Substitutions in an antibody Fv modelled against an HMA domain-containing protein

The target was the HMA domain-containing protein of Bacteroides graminisolvens.

Target sequence: MKKVFLMLTIVAFSSVVVNAQSHVGHHATTTQKAKTSSTHAMLGVQGNCDMCKARNEKAALGVKGVSSAMWEAKDQKLHVNYNASVTNLSAISKAIAKVGHDTEKDKAIPEVYKALPGCCKYKK

Starting Fv, numbered sequentially along each chain: VH: EVQLVESGGGLVQPGGSLRLSCAASGFTISSSTLHWVRQAPGKGLEWVSAILGPSSTTYYADSVKGRFTISRDNSKNTLYLQMNSLRAEDTAVYYCARGEYLDDDGSIGLSVWGQGTLVTVSS VL: DIQMTQSPSSLSASVGDRVTITCQASQDIKNYLNWYQQKPGKAPKLLIYDATSLHTGVPSRFSGSGSGTDFTFTISSLQPEDIATYYCQQDYGYPFTFGQGTKVEIK

Folding the sequences together gives this model.
């Protein structure tokens, strides 16, 4: 119940832009609602550095239906917006695991993790 | 048993193009990380490019970025380096090399090398 | 980019001497450092990986030490077949980079 409400509230609140600040980004429109089918989610993704940030975000953005992705080392979370009629969080998670990073849902492919440069070896 | 053999070097004019090949035997390149390293005559080693297996993520030295493209053909078990807009400073022996992963979290030692192929860029 | 600085550029020593080569990284690279030997006209040969680990088949007179920014390569008793150029190389971050090399000769 609370997980469903969180997901719905994240998706829904692009609409606060009318005369007040919006927490869902800079949509400067008065009565326009958030993008239809847009879902905001957070996914745990392990990593160390700016190279990890670039790799994780690129992998997520490469999934058809993903419109934005932001990963920060500080919180180990990937923030994504995606079209839920096209894709889902599991597909995004698998795409990241394929480029060598563990997520809360999927383990990195071992051979890909081994090939990461030393700055990206987060299991060490 | 594990072997890398470079080919495709030669003489080219500045601004020209050349494709180097690196044939692998004794292992499958699709799951390996492969590198190009070059050495100008009388100079030290310079890392050029890598393609990571199996993700196929690529990296380049700043000196070649935008001009060189690393790729592989898994059906031919062959690594390539497409070199465009060649300059005199690209003159070197070009080696392909494979990393060895003795420690999952350790450094990547380039333990298998080809014999090298000479590229000369001269008017 | 991570710069690798080797010292000295060349050295000459007698058979049986201890030879020391240093390598300094422009930033902390932990233990992500390799050492190579290259003889004239040949491809490089990996000697040491992870800063201190001997690659298979490498004689025990070769050793490596250090971490962070300062690394040392040592030949405990120089042999005639050790005439070569030696390179350090980091794989902490792309682009990977080599030191400029150290040429070792016999007096």
């Amino acid at each position: 119940m609370k997980k469903v409400f969180l997901m719905l509230t994240i998706v829904a609140f692009s609409s606060v832009v009318v005369n007040a600040q919006s927490h869902v980004g800079h949509h400067a429109t008065t009565t326009q609602k958030a993008k239809t089918s847009s879902t905001h989610a957070m996914l745990g993704v392990q990593g160390n550095c700016d190279m990890c940030k670039a790799r994780n975000e690129k992998a997520a953005l490469g999934v058809k239906g993903v419109s934005s992705a932001m990963w920060e080392a500080k919180d180990q979370k990937l923030h994504v917006n995606y079209n839920a009629s096209v894709t889902n969080l599991s597909a995004i998670s698998k795409a990241i695991a394929k480029v060598g990073h563990d997520t809360e849902k999927d383990k990195a492919i071992p051979e890909v993790y081994k090939a990461l440069p030393g700055c990206c070896k987060y299991k060490k | 048993e594990v072997q890398l053999v470079e080919s495709g070097g030669g003489l080219v004019q500045p601004g020209g193009s050349l494709r180097l090949s690196c044939a692998a035997s004794g292992f499958t390149i699709s799951s390996s990380t492969l590198h190009w390293v070059r050495q100008a005559p009388g100079k030290g080693l310079e890392w050029v490019s890598a393609i990571l297996g199996p993700s196929s993520t690529t990296y380049y030295a700043d000196s070649v970025k935008g001009r060189f493209t690393i790729s592989r053909d898994n059906s031919k078990n062959t690594l390539y380096l497409q070199m465009n807009s060649l300059r005199a400073e690209d003159t070197a022996v070009y080696y392909c090399a494979r990393g060895e992963y003795l420690d999952d979290d350790g450094s990547i030692g380039l333990s298998v090398w080809g014999q090298g192929t000479l590229v000369t860029v001269s008017s | 980019d991570i710069q690798m600085t080797q010292s000295p550029s060349s050295l000459s020593a007698s058979v049986g001497d201890r030879v020391t080569i240093t390598c300094q990284a422009s930033q902390d690279i932990k233990n992500y450092l390799n050492w190579y030997q290259q003889k004239p006209g040949k491809a490089p040969k990996l000697l040491i990986y992870d800063a201190t680990s001997l690659h298979t088949g490498v004689p025990s007179r070769f050793s490596g030490s250090g971490s962070g920014t300062d690394f040392t390569f040592t030949i405990s008793s120089l042999q005639p077949e050790d005439i070569a150029t030696y390179y350090c190389q980091q794989d902490y971050g792309y682009p990977f980079t080599f030191g400029q090399g150290t040429k070792v000769e016999i007096k």

All structures and outcomes were computed, and none was confirmed by experiment.

(1) Introduced into the starting design, heavy Y59F was a predicted setback for binding. In CDR-H2, heavy Y59 had rested against target M51 and hydrogen-bonded to target R55. Phenylalanine kept the ring but lacked the hydroxyl, and the candidate could not be placed reliably on the target. The bond to target R55 may have mattered in this particular background, although no dependable model was available to show it. The starting design remained the incumbent.

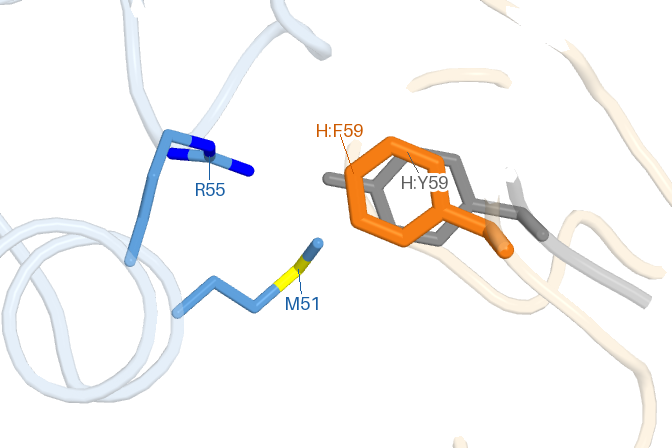
Heavy Y59F beside target M51 and R55, with the old side chain in gray, the new one in orange and target residues in blue. Each close-up shows one of several predicted models, with close polar atoms joined by dashes; a bond that most other predictions lack is treated as absent in the text.

(2) The heavy Y101W + light Y94Q candidate was expected to bind more weakly than the incumbent. Heavy Y101, in CDR-H3, had lain against target K114 and A115, and light Y94, in CDR-L3, against target M51 and P117. The candidate's binding geometry was too uncertain to assign new contacts. Either the bulkier tryptophan or the loss of a ring beside two nonpolar residues could have been responsible, and neither substitution was kept.

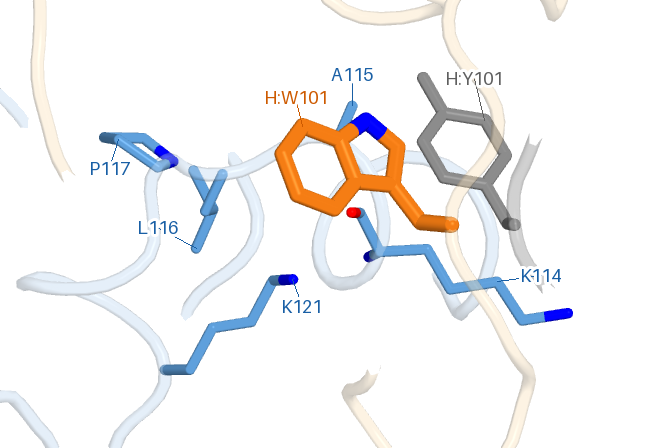
Heavy Y101W, overlaid on the earlier design's pose, with target K114, A115, L116, P117 and K121.

(3) Heavy T57E against the incumbent gave a large predicted binding advantage to the candidate. The CDR-H2 threonine had made no consistent contact with the target, whereas the glutamate formed a salt bridge with target R55. Elsewhere, light Y32 gained contact with target K121, and heavy S55 lost contact with target V112. The benefit probably came from giving an idle position the charge and reach to pair with the arginine. This candidate became the incumbent.

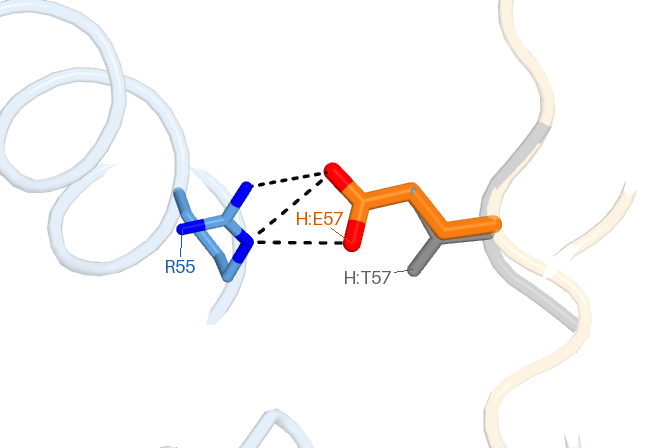
Heavy T57E with target R55.

(4) The binder received heavy D104E + light G93M, and the computed outcome for binding was an improvement. In CDR-H3, heavy D104 had touched target K114 and formed a salt bridge with it. Glutamate, one methylene longer, instead paired with target K123 and lay against target Y113. In CDR-L3, light G93 had only grazed target P117 and C119, while methionine supplied a flexible, nonpolar side chain that met target M51 and C119. Light Y32 exchanged its contact with target K121 for a hydrogen bond to target K124, heavy G106 lost a backbone hydrogen bond to target K121, and heavy I108 left target A115. The new charge pairing and the added nonpolar contact were both plausible contributors, but their shares could not be separated. Both substitutions were carried forward.

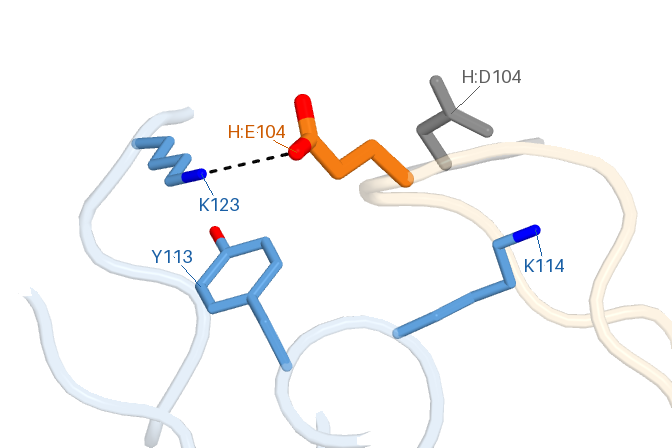
Heavy D104E with target Y113, K114 and K123.

(5) Heavy E57D + heavy Y101L was a predicted loss for binding. The shorter aspartate preserved the salt bridge with target R55 but no longer packed against that residue. Leucine retained the tyrosine's contact with target K114 but not with target A115. Heavy G106 regained its backbone hydrogen bond to target K121. Reduced packing at either substituted site might explain the decline, and the incumbent was retained.

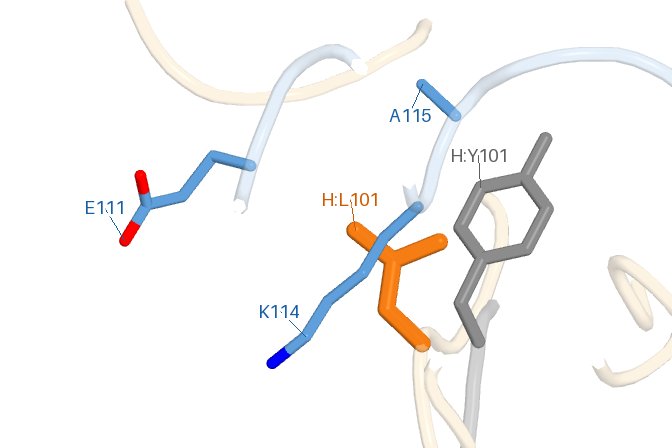
Heavy Y101L with target E111, K114 and A115.

(6) Under heavy G53E + heavy Y59M, modelled binding to the target was severely impaired. At heavy position 53 in CDR-H2, glycine and glutamate alike made only marginal contact with target E111 and A115. Heavy M59 still met target M51 but lacked the hydrogen bond to target R55, and light F96 lost contact with target P117. Possible causes included a negative charge near target E111, the loss of glycine's backbone freedom and the removal of the tyrosine. The paired change could not distinguish among them, and the candidate was discarded.

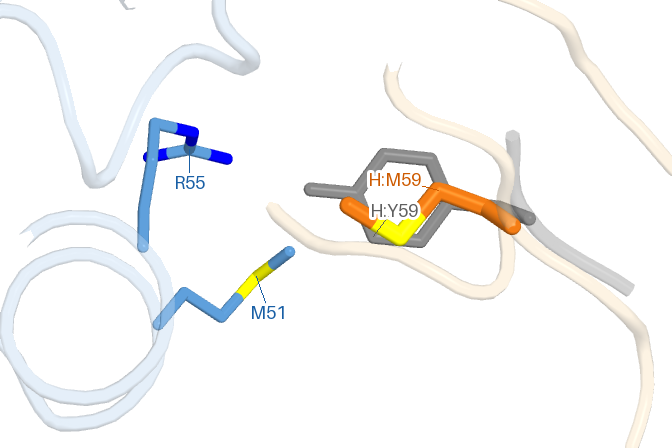
Heavy Y59M with target M51 and R55.

(7) Introduced into the incumbent, light D91P was predicted to be a neutral change for binding. This CDR-L3 residue shared a main-chain hydrogen bond with the backbone of target G118 both before and after substitution. Proline has no amide hydrogen but can still accept a bond through its carbonyl, which probably explained the tolerance. Heavy E104 gained contact with target K114, heavy I108 met target A115, and heavy G106 formed a backbone hydrogen bond to target K121. These additions brought no clear net benefit, and the incumbent stood.

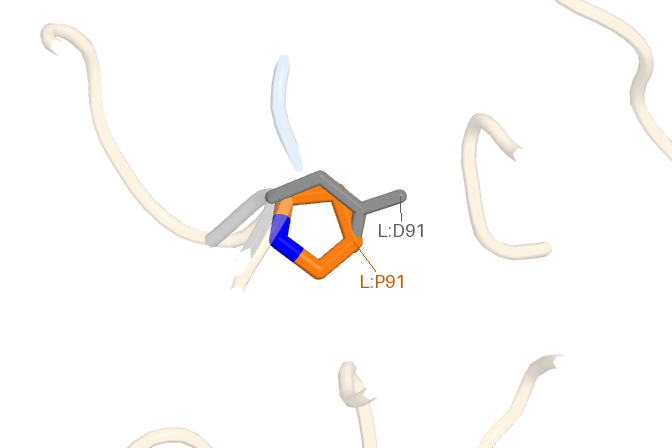
Light D91P, with no target residue near enough to be drawn.

(8) The heavy Y101N + light Y92T candidate was expected to show weaker binding than the incumbent. Asparagine stayed against target K114 and hydrogen-bonded to its backbone, but gave up target A115. In CDR-L3, threonine preserved the main-chain bonds to target G118 and C119 and added a hydrogen bond to the backbone of the latter, while losing the tyrosine's packing against both. Heavy E104 gained contact with target K114, and heavy D105 with target K123 and K124. However, light Y32 lost its bond to target K124, light M93 left target C119, and light F96 left target P117. The new polar contacts apparently did not make up for the lost packing, although neither substitution could be blamed alone. Neither was kept.

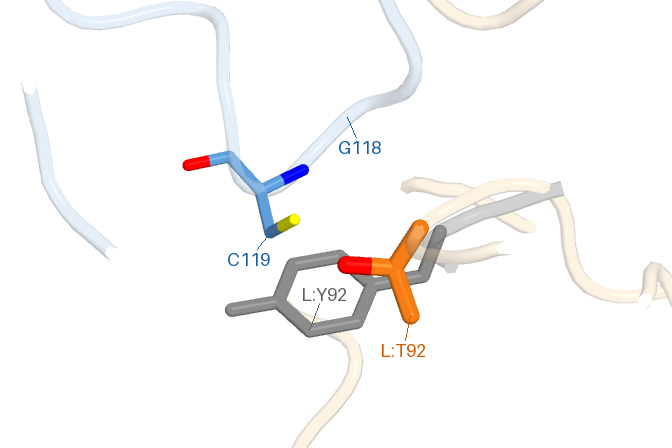
Light Y92T with target G118 and C119.

(9) Heavy Y59F against the current incumbent was a tie in predicted binding. Phenylalanine maintained contact with target M51 and lost the hydrogen bond to target R55. The same substitution had been unfavorable in candidate 1, before heavy E57 was present. The salt bridge from that glutamate may have made the hydroxyl dispensable, although the two backgrounds also differed at heavy 104 and light 93. The incumbent kept its tyrosine.

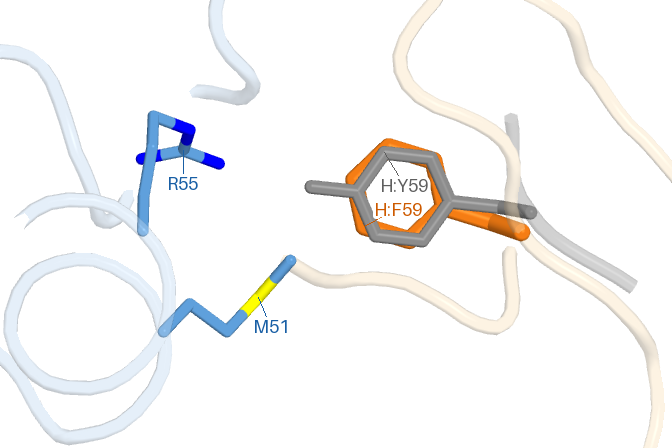
Heavy Y59F with target M51 and R55.

(10) The binder received heavy G99Q, and the predicted outcome for binding was an improvement. Neither residue at this CDR-H3 position touched the target consistently, so the contacts did not explain the result. Replacing glycine restricts the backbone and might have steadied the loop, but this remained conjecture. The candidate became the incumbent.

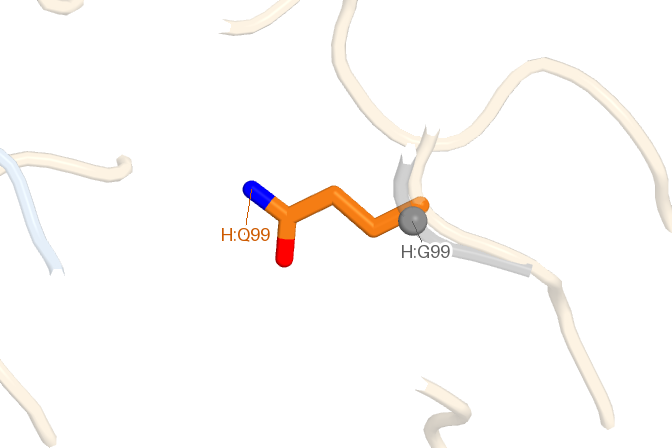
Heavy G99Q, with no target residue close enough to appear.

(11) Light Y94R was a large loss for computed binding. The tyrosine had contacted both target M51 and P117, whereas arginine retained only target M51. Heavy Y59 picked up a contact with target P117, evidently without compensating. An aromatic face suits the nonpolar surfaces of proline and methionine, and a flexible, charged side chain was probably a poor replacement. Glutamine at this position had also been part of an unfavorable pair in candidate 2. The incumbent was unchanged.

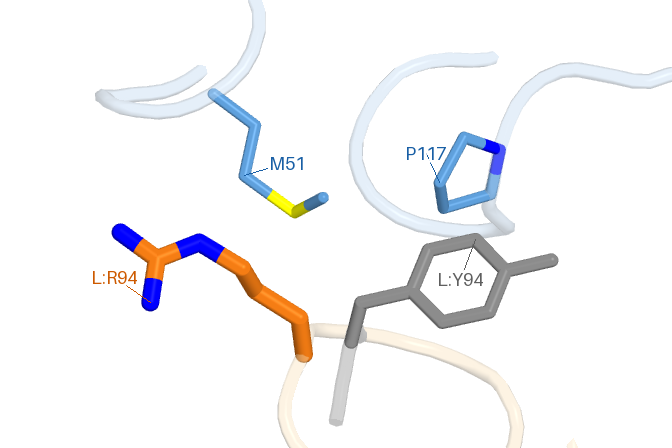
Light Y94R with target M51 and P117.

(12) Under heavy S56D + light N31T, predicted binding to the target was preserved. Heavy position 56, in CDR-H2, made no lasting contact as either serine or aspartate. In CDR-L1, light N31 had likewise been unengaged, and threonine only brushed target K124. Both sites appeared peripheral, and the new acid found no partner despite sitting next to heavy E57. The substitutions were not carried forward.

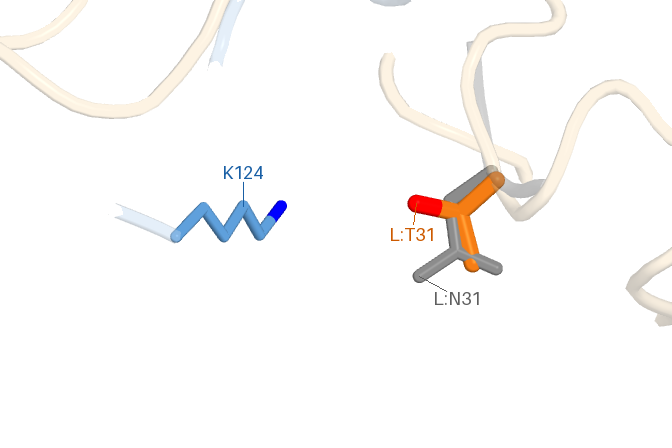
Light N31T with target K124.

(13) Introduced together, heavy E57M + heavy Y101E was a modelled setback for binding. Methionine lay against target R55 and also reached target V99, but could not form the salt bridge. Glutamate at heavy 101 retained the tyrosine's contacts with target K114 and A115, and a backbone hydrogen bond of heavy D105 moved from target K121 to K124. Loss of the charge pair with target R55 was a likely cause in light of candidate 3, although a cost from heavy Y101E could not be excluded. The incumbent was retained.

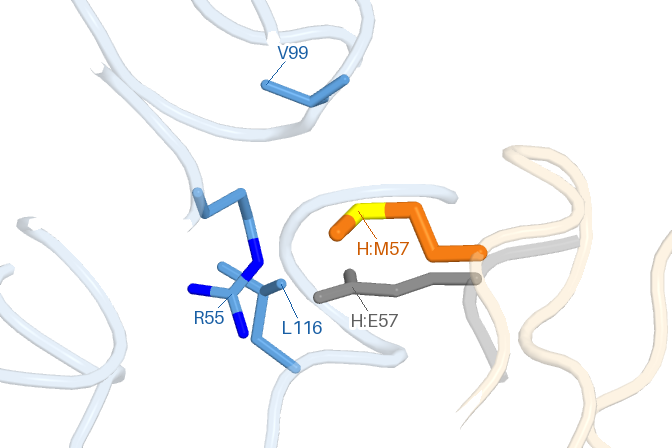
Heavy E57M with target R55, V99 and L116.

(14) The heavy Y101I candidate was expected to bind on a par with the incumbent. Isoleucine kept the contacts with target K114 and A115 and added target E111, while the Fv shifted on the target. Heavy Q99 gained a hydrogen bond to the backbone of target A115, and target K121 gained a backbone hydrogen bond with heavy G106 and a contact with light Y32. In exchange, heavy P54 left target E111, and heavy E104 lost its contact with target Y113 and its backbone bond to target K121. These changes seemed to offset one another, suggesting that an aromatic ring was not essential at heavy 101. The substitution was not adopted.

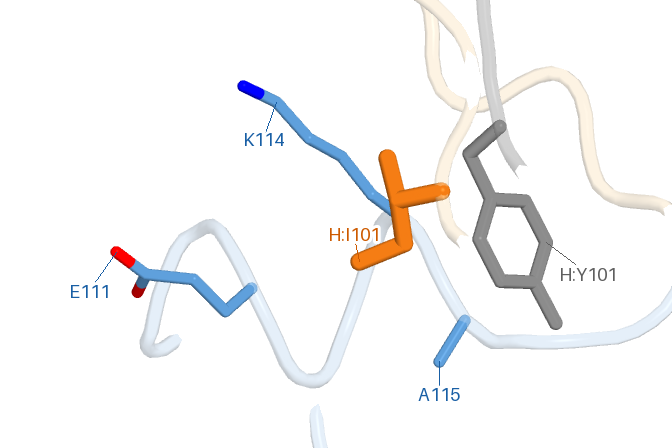
Heavy Y101I with target E111, K114 and A115.

The best design overall was candidate 10, which carried heavy T57E + heavy G99Q + heavy D104E + light G93M. It was predicted to bind far better than the starting Fv, and its interface was modelled with confidence.

Final Fv: VH: EVQLVESGGGLVQPGGSLRLSCAASGFTISSSTLHWVRQAPGKGLEWVSAILGPSSETYYADSVKGRFTISRDNSKNTLYLQMNSLRAEDTAVYYCARQEYLDEDGSIGLSVWGQGTLVTVSS VL: DIQMTQSPSSLSASVGDRVTITCQASQDIKNYLNWYQQKPGKAPKLLIYDATSLHTGVPSRFSGSGSGTDFTFTISSLQPEDIATYYCQQDYMYPFTFGQGTKVEIK

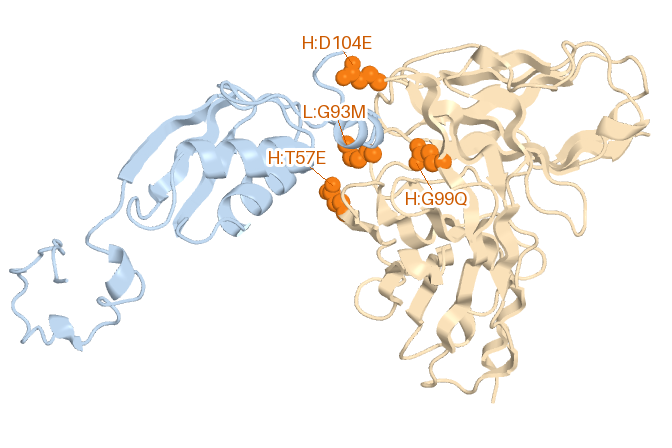
The whole final complex, with the target in pale blue, the binder in pale orange and side chains that differ from the start as orange spheres.

Taken together, the predictions favored acidic side chains able to reach the target's basic residues. The clearest case was glutamate at heavy 57, paired with target R55 on a helix. In CDR-H3, heavy E104 and D105 engaged target Y113 and the terminal lysines K121, K123 and K124, although heavy E104 was introduced only together with light M93. Glutamine was preferred to glycine at heavy 99 without any consistent contact of its own.

Around target M51, P117, G118 and C119, the models favored aromatic or nonpolar side chains: tyrosine at light 94, tyrosine or phenylalanine at heavy 59 in the improved background, and probably methionine at light 93. Light 91 and 92 held the target backbone through their own main chain, with proline tolerated at light 91, while light Y32 and Y92 added packing. Heavy P54 and Y101 covered the helical stretch from target E111 to A115, where isoleucine was an acceptable alternative at heavy 101.

The predictions argued most strongly against arginine at light 94 and against heavy G53E + heavy Y59M. They also disfavored the combinations that shortened or neutralized heavy E57 or removed the ring of light Y92 or Y94, with the caveat that each of those also altered heavy 101.